# Fitting a minibinder to a CBM6 domain

A phenylalanine stands out from a strand of the target, and two helices of the starting binder close around its ring. The target is a CBM6 domain-containing protein from a Myxococcales bacterium, possibly just one domain of it, and the minibinder has 63 residues.

Target: MATKANFEVIWFYQHLGDNEGDLPTNAQWEGDATSERVFHIEGRPTGTGYITLQVYDVEQNDHQIKINGRFLPGYDIRPSGTKTWATWTDVIEHDVLRQGRNTIQIVRNRSDHDNFIIDNVIVHWKEQG

Starting binder: SMFEFRSAVLSLVSEAKKRGEPKTRRATIAYLRRIRKGQDERQKLFVLSLINSLQWVLENSDQ

Predicted structure:
Amino acid sequence: MATKANFEVIWFYQHLGDNEGDLPTNAQWEGDATSERVFHIEGRPTGTGYITLQVYDVEQNDHQIKINGRFLPGYDIRPSGTKTWATWTDVIEHDVLRQGRNTIQIVRNRSDHDNFIIDNVIVHWKEQG
Amino acid sequence: SMFEFRSAVLSLVSEAKKRGEPKTRRATIAYLRRIRKGQDERQKLFVLSLINSLQWVLENSDQ
Repeated sequence: MATKANFEVIWFYQHLGDNEGDLPTNAQWEGDATSERVFHIEGRPTGTGYITLQVYDVEQNDHQIKINGRFLPGYDIRPSGTKTWATWTDVIEHDVLRQGRNTIQIVRNRSDHDNFIIDNVIVHWKEQG
Repeated sequence: SMFEFRSAVLSLVSEAKKRGEPKTRRATIAYLRRIRKGQDERQKLFVLSLINSLQWVLENSDQ
């Protein structure tokens, strides 16, 4: 079976944090977690994938990425700097992505007062079929 | 606007992905590199991410 590499772009542009007023922005306020987004994978995912995240004004560690209800291991979003855009990349382990319907959500570290924006997210995978 | 820019760029990238030919993907990457120069930081990072995604597809798909 031939292997095809693919990706999907998911646009959040959502503001996470503990106080809406602490980061002036027109991004949609969501508080502790983004809305849940759905993306579809046509073939059977194989091996590991990866995720690229575009963030703004991240000042603390330990914000998490949830795919199909499971948190990705490790600390997936690192500080970008005050009022600064950054792009981060992390691995998606095998068996996380599924053929058909997948969900994704970003969840802030609730033990801090960080207010940041999660913008574009790009999920990458390889598939057969 | 950011919405209009994003939509136009994604339409181009989606077409490059869908057609499957390496020539089309390389041409799209070259174009994205050219338009990236005129963008603000948010848009520059987004365009760079799309370039990297297309490059990854080129490197990781069977012909």

All structures and effects on binding here are a prediction model's estimates, and none is measured. Each step makes one or more replacements in the parent, the best design so far.

## 1. Leu50Ala

Leu50, on the binder's helix 3, only grazes the target's Val9 and Ile122. With alanine, predicted binding is about the same, and the parent stays. Ala50 still brushes Ile122, so the larger side chain apparently contributes little.

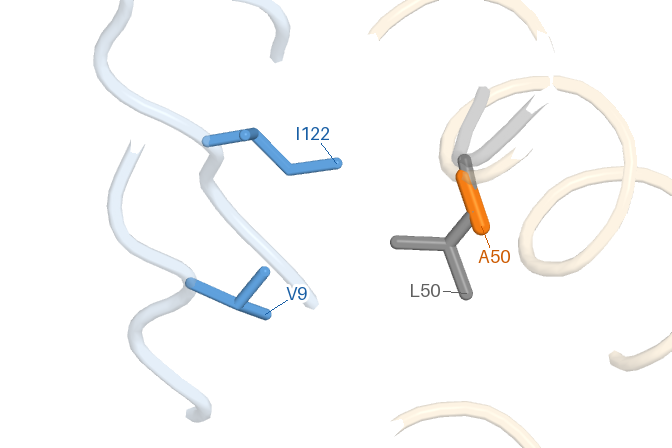
Leu50Ala beside the target's Val9 and Ile122, with the old side chain gray, the new one orange and target residues blue. Dashes in these pictures mark polar contacts in a single prediction; only those that persist from model to model count as bonds in the text.

## 2. Ser53Pro

Ser53, in helix 3, rests on the target's Phe7 and hydrogen-bonds to its His124. Proline is predicted to impair binding and is dropped. It touches both residues but loses the hydrogen bond, and the binder's tail loses backbone bonds to the target's Thr3 and Ala5. Proline has neither a hydroxyl nor a backbone NH, so it probably costs a polar contact and strains the helix.

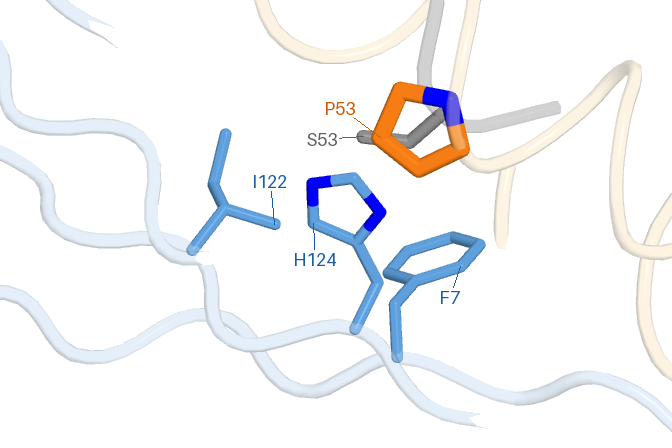
Ser53Pro with the target's Phe7, Ile122 and His124.

## 3. Phe46Gln

Phe46, also in helix 3, lies against the target's Val9 and Asn120. The modelled interface deteriorates with glutamine, so phenylalanine stays. Gln46 reaches the target's Trp11 and hydrogen-bonds to Asp119, but gives up the old contacts, and helix 1 loses several of its own. The new bond seems a poor trade for the ring's packing.

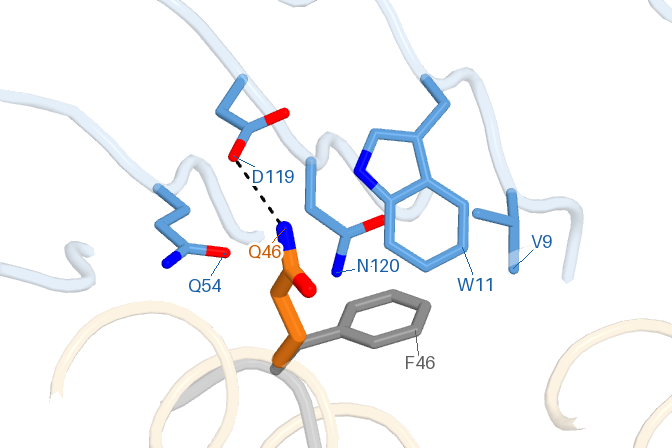
Phe46Gln with the target's Val9, Trp11, Gln54, Asp119 and Asn120.

## 4. Arg6Val

Arg6, in helix 1, leans on the target's Trp11 and hydrogen-bonds to its Asn120. Valine comes out level in the prediction and is not adopted. It keeps the Trp11 contact without the hydrogen bond, suggesting that this bond is worth little.

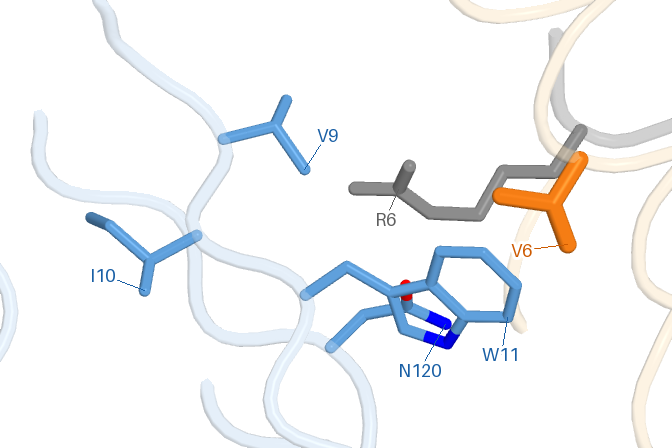
Arg6Val with the target's Val9, Ile10, Trp11 and Asn120.

## 5. Leu45Ile

Leu45, in helix 3, touches the target's Trp85 and Ala86. Isoleucine makes the design more likely to bind, by the model, and this becomes the parent. Ile45 keeps both contacts and adds packing and a backbone hydrogen bond with the target's Gln54. The binder's Phe46 and Ser49 also engage Gln54, while Arg42 lets go of it. Branching nearer the backbone may seat this part of the helix more snugly.

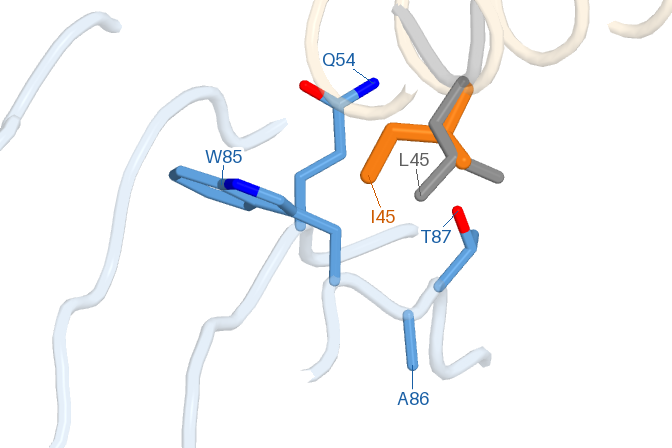
Leu45Ile with the target's Gln54, Trp85, Ala86 and Thr87.

## 6. Arg42Gln

Arg42, in helix 3, packs against the target's Tyr13 and Trp85 and forms a salt bridge with its Asp119. Predicted binding is stronger with glutamine, which is carried forward. Gln42 retains Trp85, hydrogen-bonds to Asp119 and makes a backbone hydrogen bond with the target's Gln54. The binder's Arg6 now takes over the salt bridge, and Met2 reaches Tyr13. The shorter, neutral side chain plausibly makes room for helix 1 to share this patch.

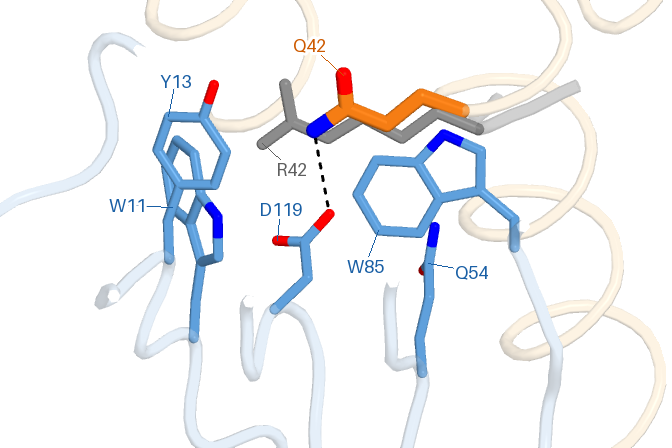
Arg42Gln with the target's Trp11, Tyr13, Gln54, Trp85 and Asp119.

## 7. Lys17Val, Gln42Met, Ile45Ser and Ser53Trp

Lys17, in helix 1, holds the target's Phe7 and pairs with its Glu8. Gln42 and Ile45 work around the target's Gln54 and Trp85, and Ser53 bonds to its His124. The variant is far less likely to bind, by the model, and is discarded. No reliable pose emerges. Lost polar bonds, lost packing and crowding by tryptophan could each contribute.

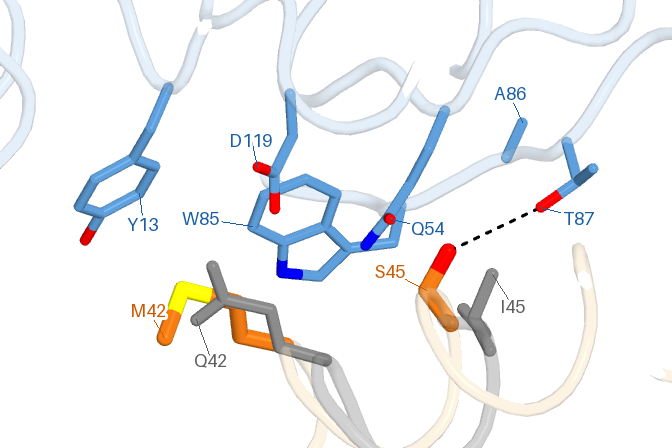
Gln42Met and Ile45Ser with the target's Tyr13, Gln54, Trp85, Ala86, Thr87 and Asp119.

## 8. Leu10Phe, Glu41Asn, Ser53Lys and Leu54Asp

Leu10, in helix 1, touches the target's Val9. In helix 3, Glu41 lies on the target's Trp85, while Ser53 and Leu54 flank its Phe7. Predicted binding is much weaker, and the parent stands. The model cannot place this variant with confidence. Two new charges beside a hydrophobic ring are a plausible cause, though neither is tested alone.

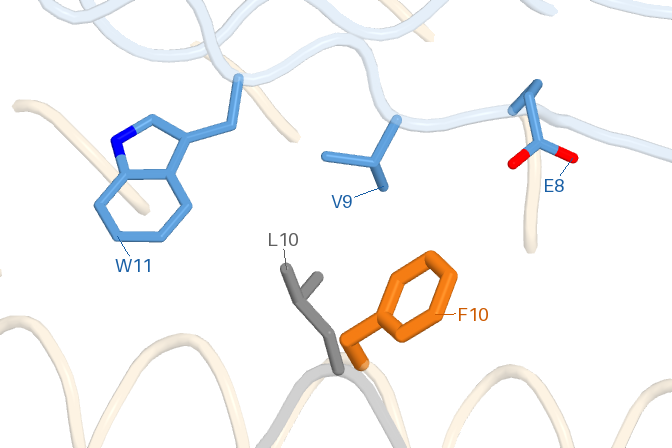
Leu10Phe, with the variant laid onto the parent's pose, near the target's Glu8, Val9 and Trp11.

## 9. Trp56Phe

Trp56, late in helix 3, nestles among the target's Ala5, Tyr50, His124, Trp125 and Lys126. Phenylalanine leaves the modelled interface about as good as before and is not taken up here. It touches the same residues, so a single ring appears sufficient.

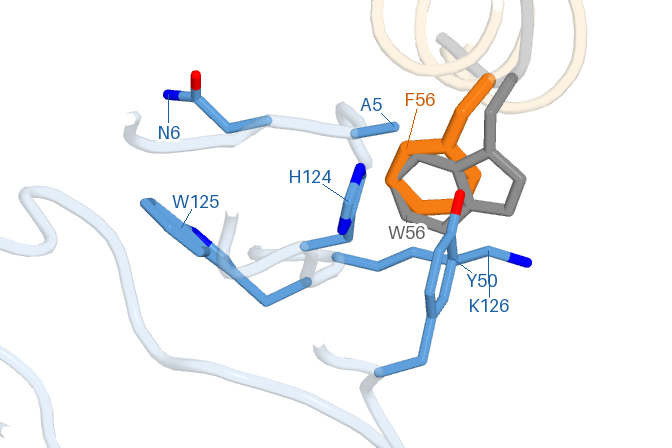
Trp56Phe with the target's Ala5, Asn6, Tyr50, His124, Trp125 and Lys126.

## 10. Met2Ser, Arg6Tyr, Lys17Ala and Val57Leu

In helix 1, Met2 touches the target's Tyr13, while Arg6 and Lys17 pair with its Asp119 and Glu8. Val57, in helix 3, sits on the target's Ala5 and Phe7. This set falls far behind in the prediction and is dropped. Ser2 makes no lasting contact and both salt bridges vanish. Leu57 adds the target's Asn6, but the tail loses backbone bonds to Thr3 and Ala5. The damage may well be cumulative.

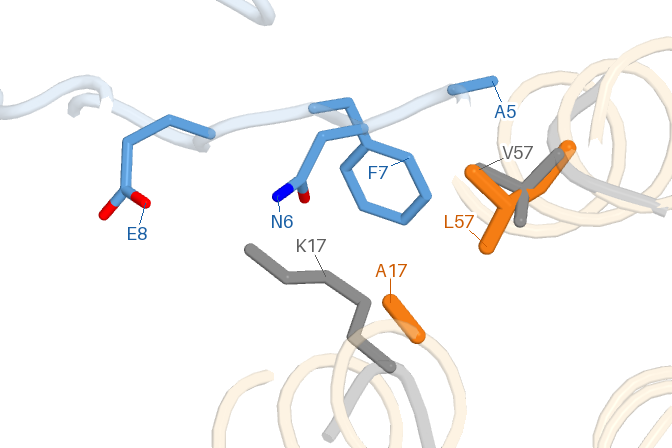
Val57Leu and Lys17Ala with the target's Ala5, Asn6, Phe7 and Glu8.

## 11. Phe3Glu, Arg6Gln, Glu41Arg and Gln63Ala

The binder's Phe3 and Arg6 cover the target's Trp11, with Arg6 also bridging to Asp119. Glu41 touches the target's Trp85, and the terminal Gln63 has no regular partner. Together the replacements are predicted to impair binding, and none is kept. Glu3 and Gln6 still touch Trp11. Gln6 hydrogen-bonds to it and to Asn120, and Arg41 to the Trp85 backbone. These bonds perhaps fail to repay the loss of an aromatic ring and a salt bridge.

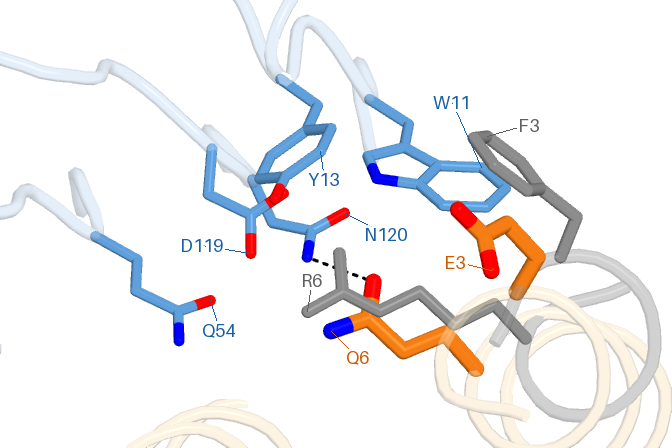
Arg6Gln and Phe3Glu with the target's Trp11, Tyr13, Gln54, Asp119 and Asn120.

## 12. Ile45Leu, Asn52Leu, Leu54Phe and Trp56Phe

All lie in helix 3. Ile45 touches the target's Gln54 and Trp85, Leu54 its Phe7, and Trp56 the patch around its His124, while Asn52 has no settled contact. The modelled interface deteriorates sharply, so the parent remains. There is no trustworthy pose to explain why. Ile45Leu reverses an earlier gain, but cannot be singled out.

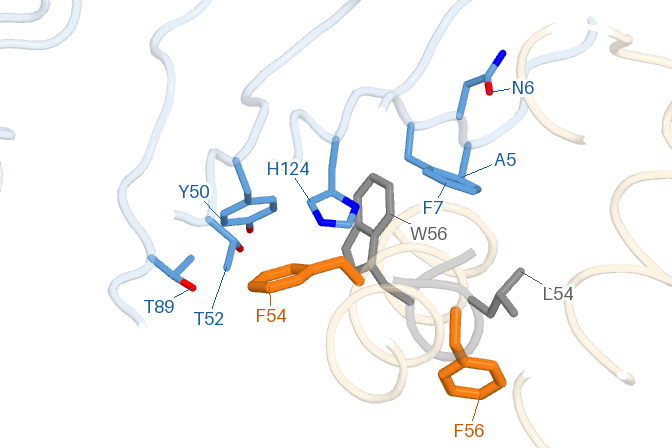
Trp56Phe and Leu54Phe with the target's Ala5, Asn6, Phe7, Tyr50, Thr52, Thr89 and His124.

## 13. Arg6Tyr

The binder's Arg6 lies on the target's Trp11 and pairs with its Asp119. With tyrosine as the only replacement, predicted binding is weaker, and arginine stays. Tyr6 keeps the packing but cannot form the salt bridge, which likely explains the loss. Valine was tolerated in step 4, before that bridge existed, so a position's value can depend on its neighbours.

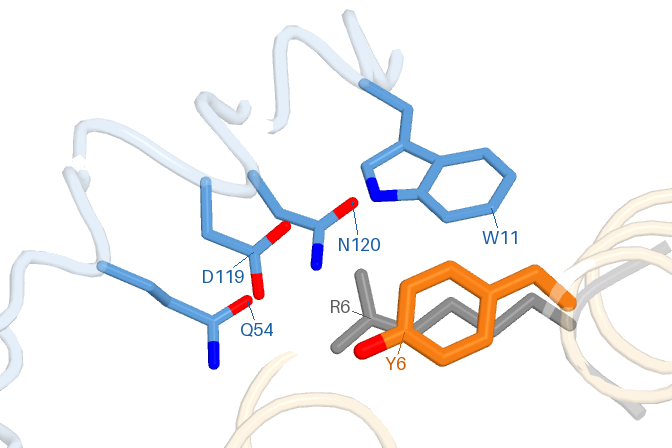
Arg6Tyr with the target's Trp11, Gln54, Asp119 and Asn120.

## 14. Leu50Ile

The binder's Leu50 makes only glancing contact with the target's Val9 and Ile122. Isoleucine is about as likely to bind, by the model, and the parent is unchanged. Ile50 packs against Val9 to no evident benefit. As with alanine, the position seems permissive.

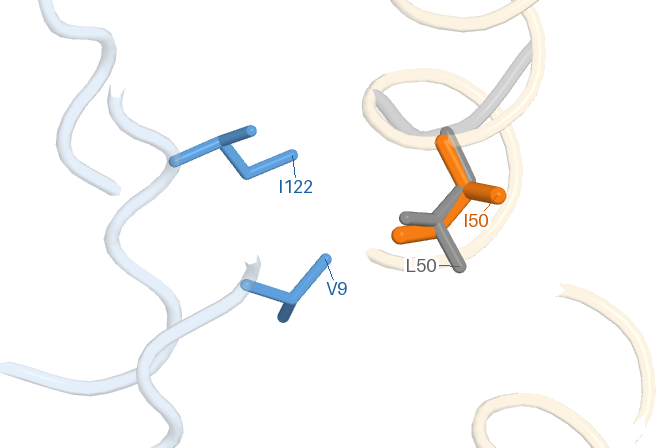
Leu50Ile beside the target's Val9 and Ile122.

## 15. Asn52Leu

Asn52, in helix 3, has no stable contact with the target. Leucine makes no appreciable difference to predicted binding and is left out. It finds no partner either, presumably because the position lies outside the interface.

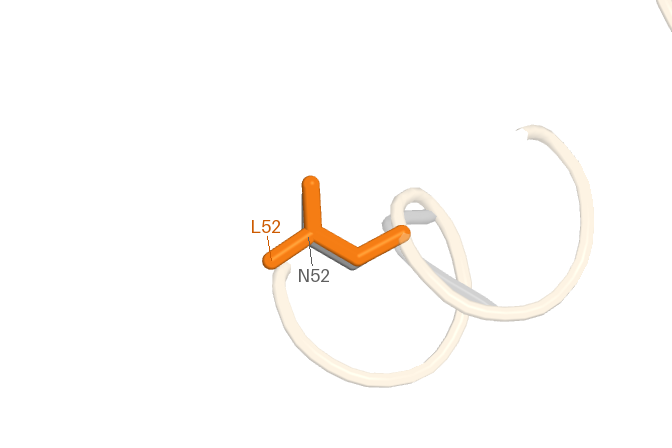
Asn52Leu, with no target residue close enough to be drawn.

## 16. Arg6Phe, Gln42Arg, Leu54Met and Ser61Asn

The binder's Arg6 and Gln42 share the target's Asp119, and Leu54 touches its Phe7. Ser61, in the tail, bonds to the target's Ala5 backbone. The combination comes out behind in the prediction and is set aside. Phe6 keeps only Trp11, while Arg42 reclaims the salt bridge and Tyr13, which Met2 loses. Met54 stays on Phe7, and Asn61 adds packing against the target's Lys4 and Ala5. Undoing the arrangement from step 6 is a likely, but not isolated, cause.

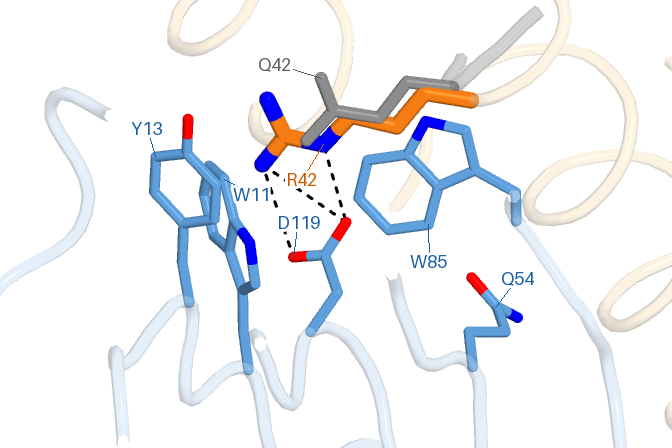
Gln42Arg with the target's Trp11, Tyr13, Gln54, Trp85 and Asp119.

## 17. Gly20Asp, Leu54Phe, Trp56Phe and Ser61Thr

Gly20, in the loop after helix 1, has no regular target contact. The binder's Leu54 touches the target's Phe7, Trp56 fills the patch around its His124, and Ser61 bonds to its Ala5 backbone. The modelled interface improves, and all four replacements enter the parent.

Asp20 forms a salt bridge with the target's Lys4. Thr61 packs against that lysine and keeps the Ala5 bond, while Phe54 and Phe56 preserve the earlier contacts. Engaging Lys4 may explain the gain, but the credit cannot be divided. Both phenylalanines also appeared in step 12, so a poor combination need not condemn each member.

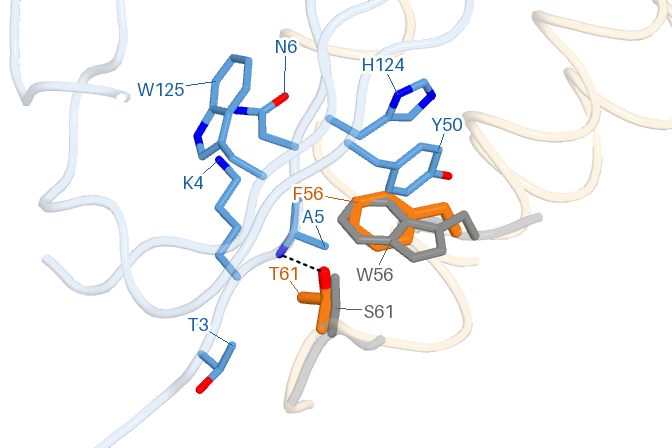
Trp56Phe and Ser61Thr with the target's Thr3, Lys4, Ala5, Asn6, Tyr50, His124 and Trp125.

## 18. Val57Phe

The binder's Val57 now sits against the target's Ala5, Asn6 and Phe7. Phenylalanine is predicted to impair binding severely, and valine stays. Phe57 touches only Phe7, and the salt bridges to the target's Glu8 and Lys4 disappear. The ring is probably too large to lie so close to the strand and shifts the binder.

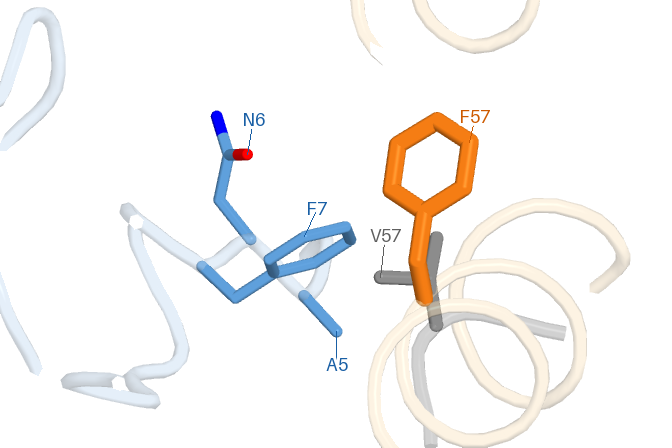
Val57Phe with the target's Ala5, Asn6 and Phe7.

## What this target wants

The best design comes from step 17 and carries Gly20Asp, Arg42Gln, Leu45Ile, Leu54Phe, Trp56Phe and Ser61Thr. Its modelled interface is confident, and it comes out far ahead of the start in the prediction.

Final binder: SMFEFRSAVLSLVSEAKKRDEPKTRRATIAYLRRIRKGQDEQQKIFVLSLINSFQFVLENTDQ

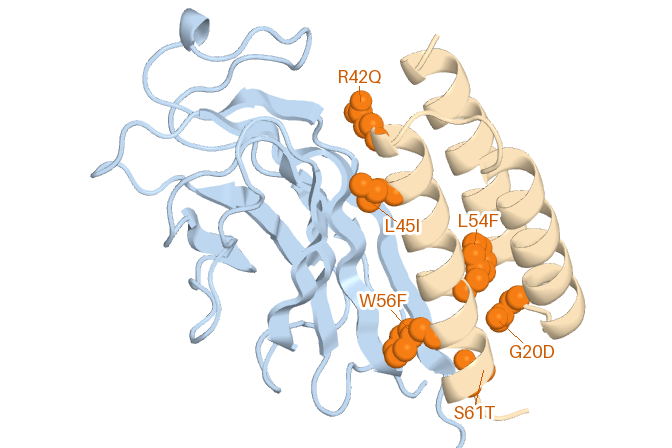
The final complex, with the target pale blue, the binder pale orange and side chains that differ from the start as orange spheres.

Around the target's Phe7, the predictions favor hydrophobic packing from binder positions 13, 54 and 57, with a compact valine at 57 and a serine at 53 that bonds to the target's His124. The patch beside that histidine accepts either tryptophan or phenylalanine at binder position 56.

Near the target's Trp85, Gln54 and Asp119, they favor isoleucine at binder position 45, phenylalanine at 46, and glutamine at 42 together with arginine at 6. The binder's Met2, Phe3 and Leu10 cover the target's Tyr13, Trp11 and Val9. Its Lys17 and Asp20 complement the target's Glu8 and Lys4, and its tail bonds to the target's backbone, though these features are never tested singly.

Binder positions 50 and 52 tolerate the replacements tried alone. The predictions argue against proline at 53, a bulky ring at 57, glutamine at 46, and giving up Arg6 once it pairs with the target's Asp119.